The target is an Hpt domain-containing protein from Sphingorhabdus sp. Its binding site is a mostly helical surface, bordered by a short loop and the N-terminal segment.

Target sequence: MPNVLTTDKDVLLQAIKDHSEAEEHSSRADDVTDSKTQRSAQRLAERIPAYLENCSHNVTIMQEALDRADFEAVAILGHNLRGSGGAFGFQAITDFGAGLELASEDNDLEKARTLLRALSSYLKGIEIPA

Starting nanobody: QVQLVESGGGLVQPGGSLRLSCAASGSTFGEYAVGWYRQAPGKQRELVAHIDVFRRTGYADSVKGRFTISRDNAKNTVYLQMNSLKPEDTAVYYCNEAAYIDYNGRPYVRPLNDSWGQGTQVTVSS

In silico complex, binder last:
């Protein structure tokens, strides 16, 4: 077996897949004592691809908003990211949302652009190329 | 395109200390996580430490408690403080921009650039 520490994006996507498959496997098991919690976790995991695509779409919207100095739009979308990232298992998305909201409240264009580029790079790091 | 230059390596006795620097050119340095990697002769390159844009850090088990990664965005530099060095730490050390993804508290880190710098040699020998 290789002795290499694996840090590939395929490992992350496999972990998301394994989490979803573990939820399916648990629902087939003879143990039903925690079925409400398992169903809730499975429903969130199934929503992750759509959630991340929506985050990527919101990055595009925020980039366009910054081009016209619309900090209110960026603050609103940043607030939504802050409120949702951790619930989907992505603490970094929560942190990006908080940073974008704060930068927008300060009218700090350069900080907002830097954070938005970092968020875009983060989201691309999750996706597998076709 | 960001270029990363490693420095700070050298020859040190077991138990000694070194601080490595990873200096970047370019205005986008604060947009990426950074990983420190090492490669001993005949071995594959391995991740030893990483730091994200929010300064969250992680370490390989073999270096926990001995190595500390930090970043100074004003200087476009990431540091690796290496204490209590052992002969097993002998390697060429490289830095690279990294994708850092934290999913449910489990970090996944991968290098972003296919090209690596020259690295900096660390040799721990009596």
């Amino acid at each position: 077996m290789p002795n290499v520490l694996t840090t590939d994006k395929d490992v992350l996507l496999q972990a998301i897949k394994d989490h979803s498959e573990a939820e399916e496997h648990s629902s087939r098991a003879d143990d039903v004592t925690d079925s409400k919690t398992q169903r809730s976790a499975q429903r969130l995991a199934e929503r992750i691809p759509a959630y991340l695509e929506n985050c990527s779409h919101n990055v595009t919207i925020m980039q366009e908003a910054l081009d016209r100095a619309d900090f209110e739009a960026v603050a609103i979308l940043g607030h939504n990211l802050r409120g949702s990232g951790g619930a989907f298992g992505f603490q970094a998305i929560t942190d990006f949302g908080a940073g974008l909201e704060l930068a927008s409240e300060d009218n700090d264009l350069e900080k907002a652009r830097t954070l938005l580029r970092a968020l875009s790079s983060y989201l691309k790091g999750i996706e597998i190329p076709a | 395109q960001v270029q990363l230059v490693e420095s700070g390596g050298g020859l040190v006795q077991p138990g000694g200390s070194l601080r490595l620097s990873c200096a970047a050119s370019g205005s986008t340095f604060g947009e990426y996580a950074v990983g420190w990697y090492r490669q001993a002769p005949g071995k594959q390159r391995e991740l030893v430490a990483h730091i994200d844009v929010f300064r969250r850090t992680g370490y390989a088990d073999s270096v926990k408690g001995r190595f500390t990664i930090s970043r100074d965005n004003a200087k476009n530099t990431v540091y690796l403080q290496m204490n209590s060095l052992k002969p097993e730490d002998t390697a060429v050390y490289y830095c690279n921009e990294a994708a850092y993804i934290d999913y449910n508290g489990r970090p996944y880190v991968r290098p972003l650039n296919d090209s690596w710098g020259q690295g900096t040699q660390v040799t721990v020998s009596s």

Structures and outcomes alike are predictions, with no experiment behind them. Numbering runs sequentially along each chain, without an antibody scheme. Each round mutates the template, the best binder so far, which is replaced only when a variant beats it.

## Round 1

What does R56H+I101T+D102E do to the starting nanobody?

Result: It comes out far behind in the prediction, with no reliable binding pose. In the template, binder Arg56 forms a salt bridge with target Asp95, and binder Ile101 rests on target Leu12, Tyr122, Gly125 and Ile126. Mostly uncharged histidine and small, polar threonine probably fill these roles poorly, though the mutations cannot be judged separately.

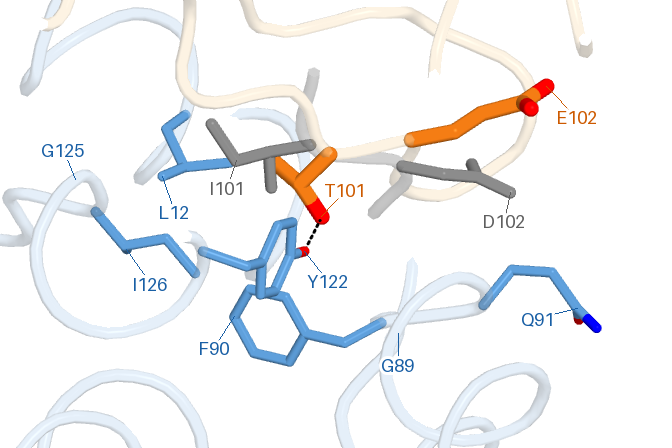
I101T+D102E near target Leu12, Phe90 and Tyr122, with old side chains gray, new ones orange and target residues blue. These views use one predicted model apiece and draw its polar contacts as dashes; the text counts only contacts that most of the models share.

## Round 2

How does V53I+R55G+P107A fare?

Result: It is expected to enhance affinity and becomes the template. Binder Ile53 keeps valine's contact with target Phe96, binder Gly55 has no lasting partner, and binder Ala107 grazes the target's N-terminal segment. The pose shifts, and binder Asp102 gains hydrogen bonds to target Tyr122 and the Ala92 backbone, which may explain the gain.

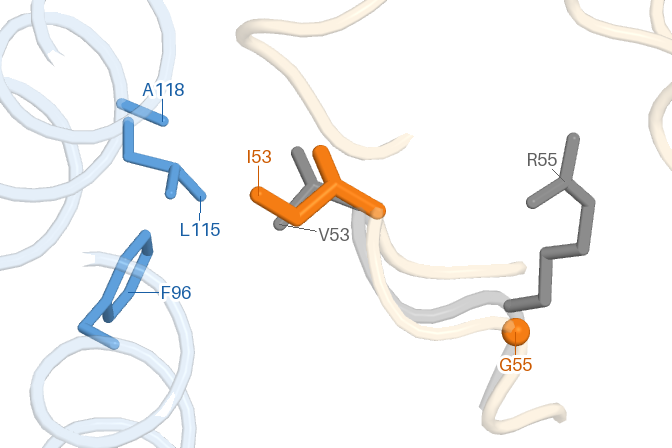
V53I+R55G with target Phe96, Leu115 and Ala118.

## Round 3

What follows from E31W+A107N+Y108T?

Result: These mutations are expected to reduce affinity sharply. Binder Glu31 pairs with target Arg117, whereas uncharged tryptophan only brushes target Thr114. Binder Asn107 grazes target Pro2, and binder Thr108 meets target Val11. The shifted pose adds a salt bridge between binder Arg110 and target Asp8 but breaks binder Asp102's hydrogen bonds, apparently a poor trade.

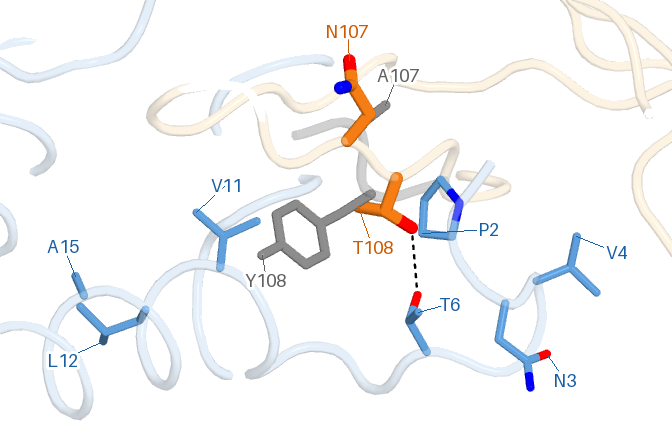
A107N+Y108T with target Pro2, Thr6 and Val11.

## Round 4

Where does I53V+R56Y+R106F land?

Result: Far behind in the prediction, without a dependable pose. Valine served at binder position 53 before, and binder Arg106 hardly reaches the target. The likeliest cause is that tyrosine cannot replace the charge of binder Arg56 opposite target Asp95.

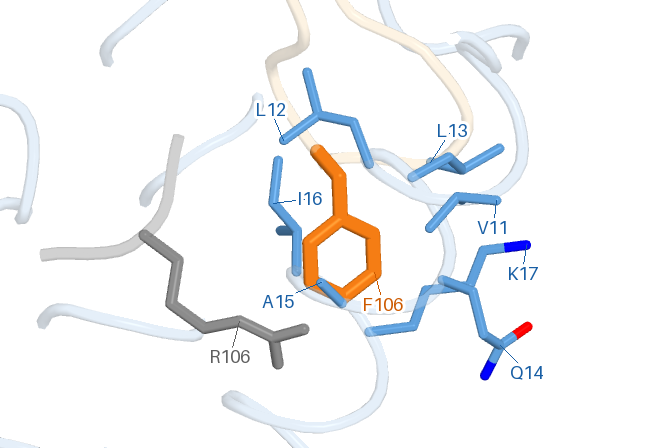
R106F laid onto the template's pose, with target Val11 through Lys17.

## Round 5

What does R110Y do alone?

Result: Predicted affinity falls steeply, and no convincing pose emerges. Binder Arg110 only skims target Gly125 in the template, so its contacts do not explain the loss.

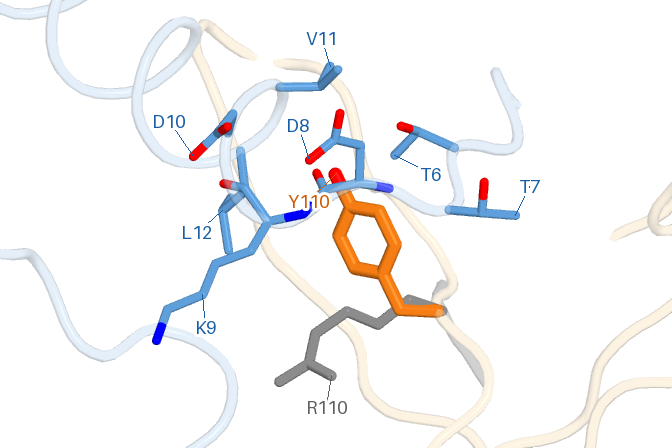
R110Y laid onto the template's pose, with target Thr6 through Leu12.

## Round 6

How does A99L, in CDR3, compare?

Result: It comes out ahead in the prediction and is carried forward. Binder Ala99 lightly touches target Gly125, while leucine lightly touches target Ser121. The larger hydrophobic side chain may support the loop, but such faint contacts leave the reason open.

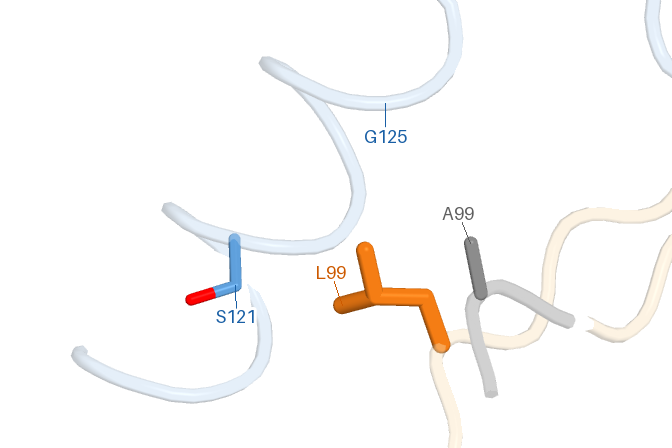
A99L with target Ser121 and Gly125.

## Round 7

What is the effect of T57A, in CDR2?

Result: Expected affinity is about the same, so the template stays. Neither side chain holds a target contact, suggesting that threonine's hydroxyl is dispensable.

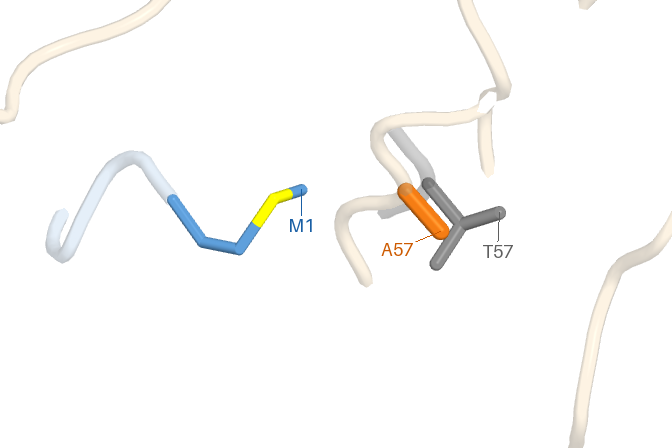
T57A with target Met1.

## Round 8

What happens with Y59F+L99K+Y108N?

Result: The set is expected to reduce affinity. Binder position 59 still grazes target Leu5, but binder Lys99 loses touch with target Ser121. Binder Tyr108 spans target Thr7, Asp8 and Lys9, whereas asparagine holds only Thr7, hydrogen-bonding to its backbone. That bond may not repay the loss of the ring and the leucine.

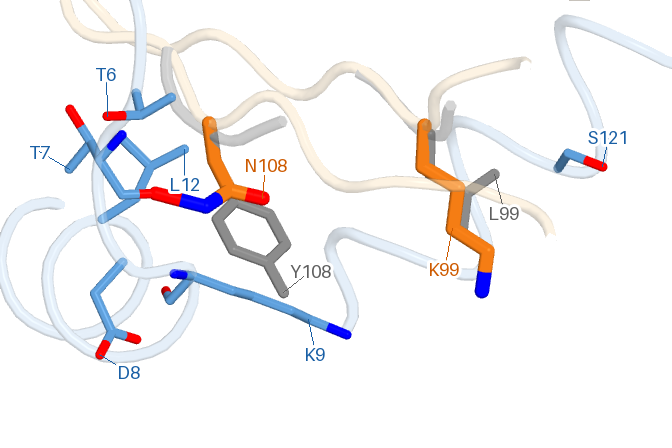
L99K+Y108N with target Thr7, Asp8, Lys9 and Ser121.

## Round 9

How does R56L+Y108F turn out?

Result: It trails far behind in the prediction and finds no reliable pose. Phenylalanine keeps the ring of binder Tyr108, so suspicion falls mainly on leucine, which cannot form a salt bridge with target Asp95.

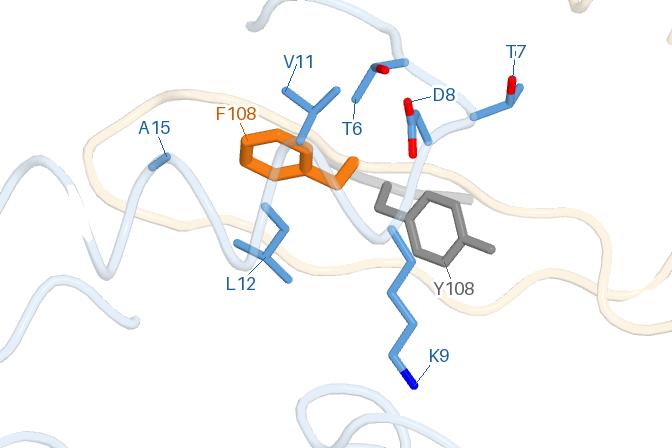
Y108F with target Thr7, Asp8, Lys9 and Leu12.

## Round 10

What does H50M+Y108K bring?

Result: A large drop in expected affinity. Binder position 50 has no stable contact either way, while binder Lys108 forms a salt bridge with target Glu127 in a shifted pose. Binder Phe54, Ile101 and Tyr103 lose target Leu115, Leu12 and Ile16, respectively. This hydrophobic packing probably matters more than the new charge pair.

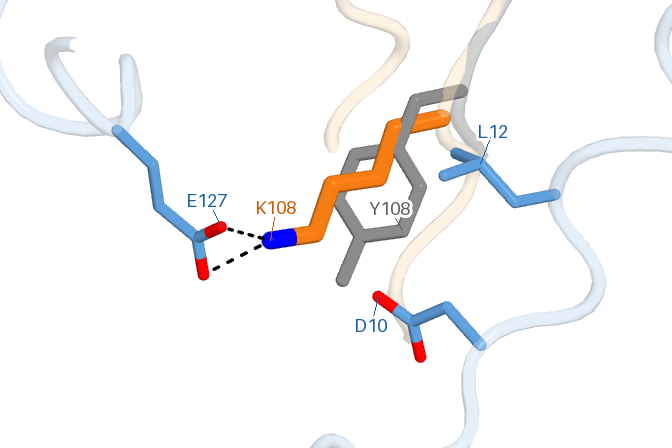
Y108K with target Asp10, Leu12 and Glu127, the template laid onto the new pose.

## Round 11

What comes of Y103K?

Result: It is expected to reduce affinity greatly, leaving no credible pose. Binder Tyr103 nestles among target Leu12, Ala15, Ile16, Ile48, Gly89 and Phe90, and hydrogen-bonds to target His19. Flexible, charged lysine likely suits this largely nonpolar pocket poorly.

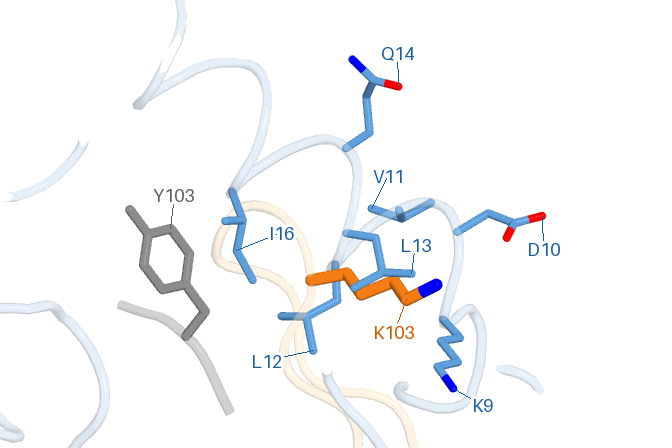
Y103K laid onto the template's pose, with target Lys9, Leu12 and Ile16.

## Round 12

Where does T57D+Y100D stand?

Result: Ahead in the prediction, making it the new template. Binder Asp57 has no steady partner, and binder Asp100, like the tyrosine, just grazes target Tyr122. The benefit seems indirect: binder Tyr32 gains packing against target Ser121, and binder Asp102 against target Phe90 and Gln91, although binder Tyr108 leaves target Lys9.

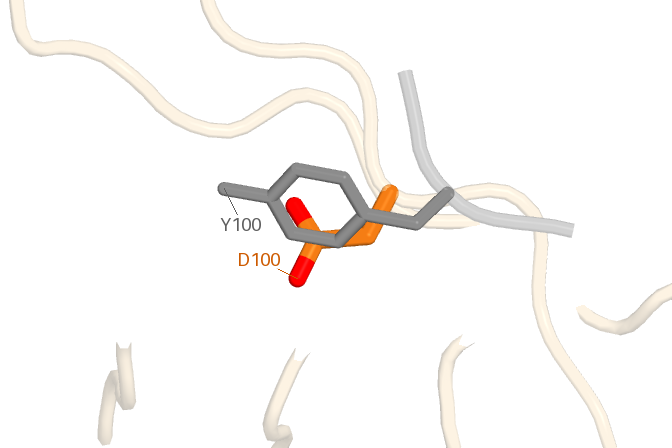
Y100D, with no target residue near enough to draw.

## Round 13

What difference does V109T make?

Result: It is expected to reduce affinity. Threonine resembles valine in shape but is polar, and both merely brush the target's N-terminal segment. Binder Asp102 loses its packing against target Gln91, hinting at a change in how CDR3 sits.

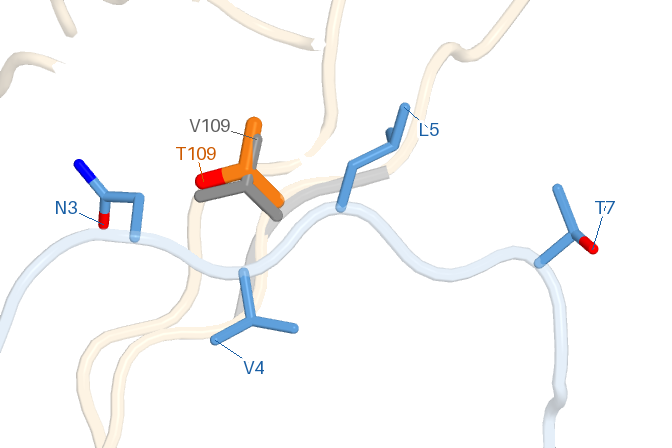
V109T with target Val4, Leu5 and Thr7.

## Round 14

How does R56Q fare by itself?

Result: It comes out far behind in the prediction, with no trustworthy pose. Binder Arg56 lies along target Gln91 and Ala92 and pairs with target Asp95. Glutamine is polar but shorter and neutral, so this isolated mutation suggests that charge and reach matter, consistent with the histidine, tyrosine and leucine variants.

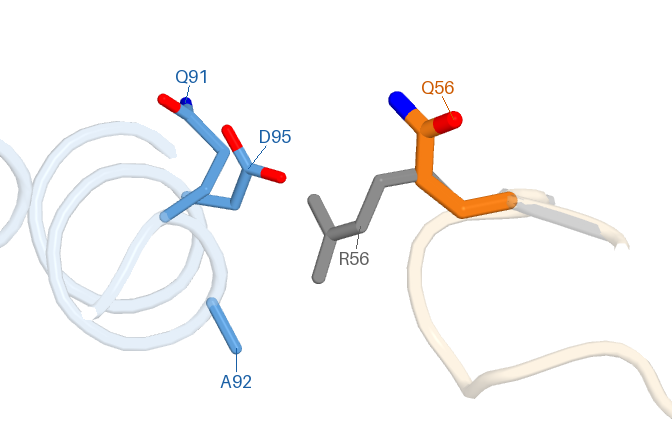
R56Q laid onto the template's pose, with target Gln91, Ala92 and Asp95.

## Round 15

What does Y32Q+F54I+D100N do?

Result: Expected affinity drops sharply. Binder Gln32 loses tyrosine's hydrogen bond and packing with target Ser121, while binder Asn100 still grazes target Tyr122. Binder Ile54 retains target Asp95 and Phe96, but binder Ile53 loses target Phe96, and binder Asp102 loses target Phe90 and Gln91. Removing both aromatic rings may loosen the wider interface.

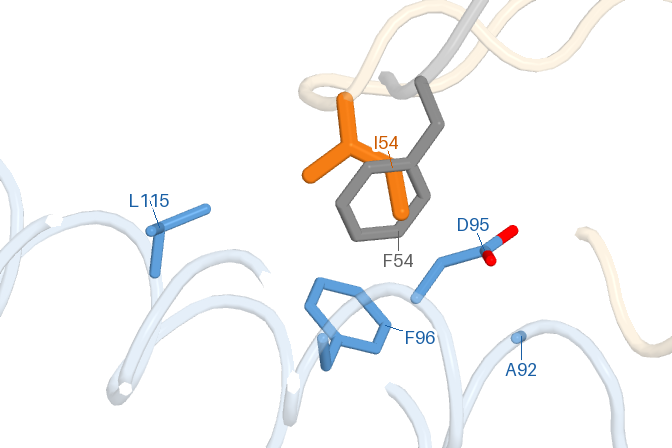
F54I with target Ala92, Asp95, Phe96 and Leu115.

## What does this target want from a binder?

The best design comes from round 12, carries V53I+R55G+T57D+A99L+Y100D+P107A, and is far ahead of the start in the prediction.

Final sequence: QVQLVESGGGLVQPGGSLRLSCAASGSTFGEYAVGWYRQAPGKQRELVAHIDIFGRDGYADSVKGRFTISRDNAKNTVYLQMNSLKPEDTAVYYCNEALDIDYNGRAYVRPLNDSWGQGTQVTVSS

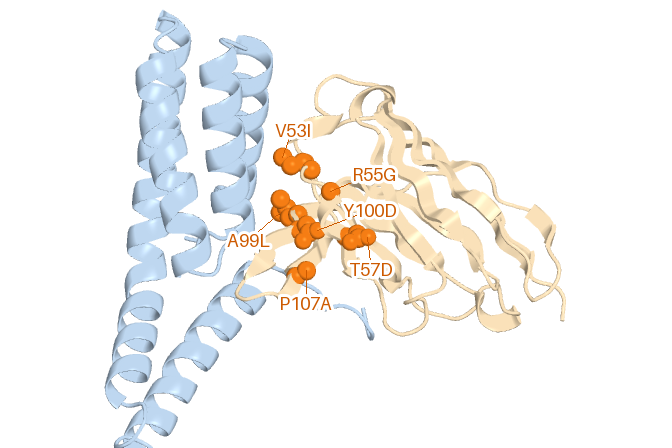
The final complex, target pale blue and binder pale orange, with side chains that differ from the start as orange spheres.

The predictions favor a hydrophobic CDR3 core, with aliphatic Ile101 and aromatic Tyr103 covering the patch around target Leu12. Beside it, binder Asp102 hydrogen-bonds to target Tyr122 and the Gln91 and Ala92 backbone, and binder Asn104 pairs its backbone with target Gly89.

They also favor matched charges: binder Arg56 opposite target Asp95 and, less certainly, binder Glu31 opposite target Arg117. Binder Ile53 and Phe54 cover target Phe96, and binder Tyr32 holds target Ser121. In the binder, leucine is preferred to alanine at 99, valine to threonine at 109, and arginine to tyrosine at 110, despite little direct contact.

The predictions disfavor neutralizing binder Arg56, putting lysine in place of binder Tyr103, and trading hydrophobic packing for a new salt bridge. Every variant replacing binder Tyr108 also falls behind, though always alongside other mutations.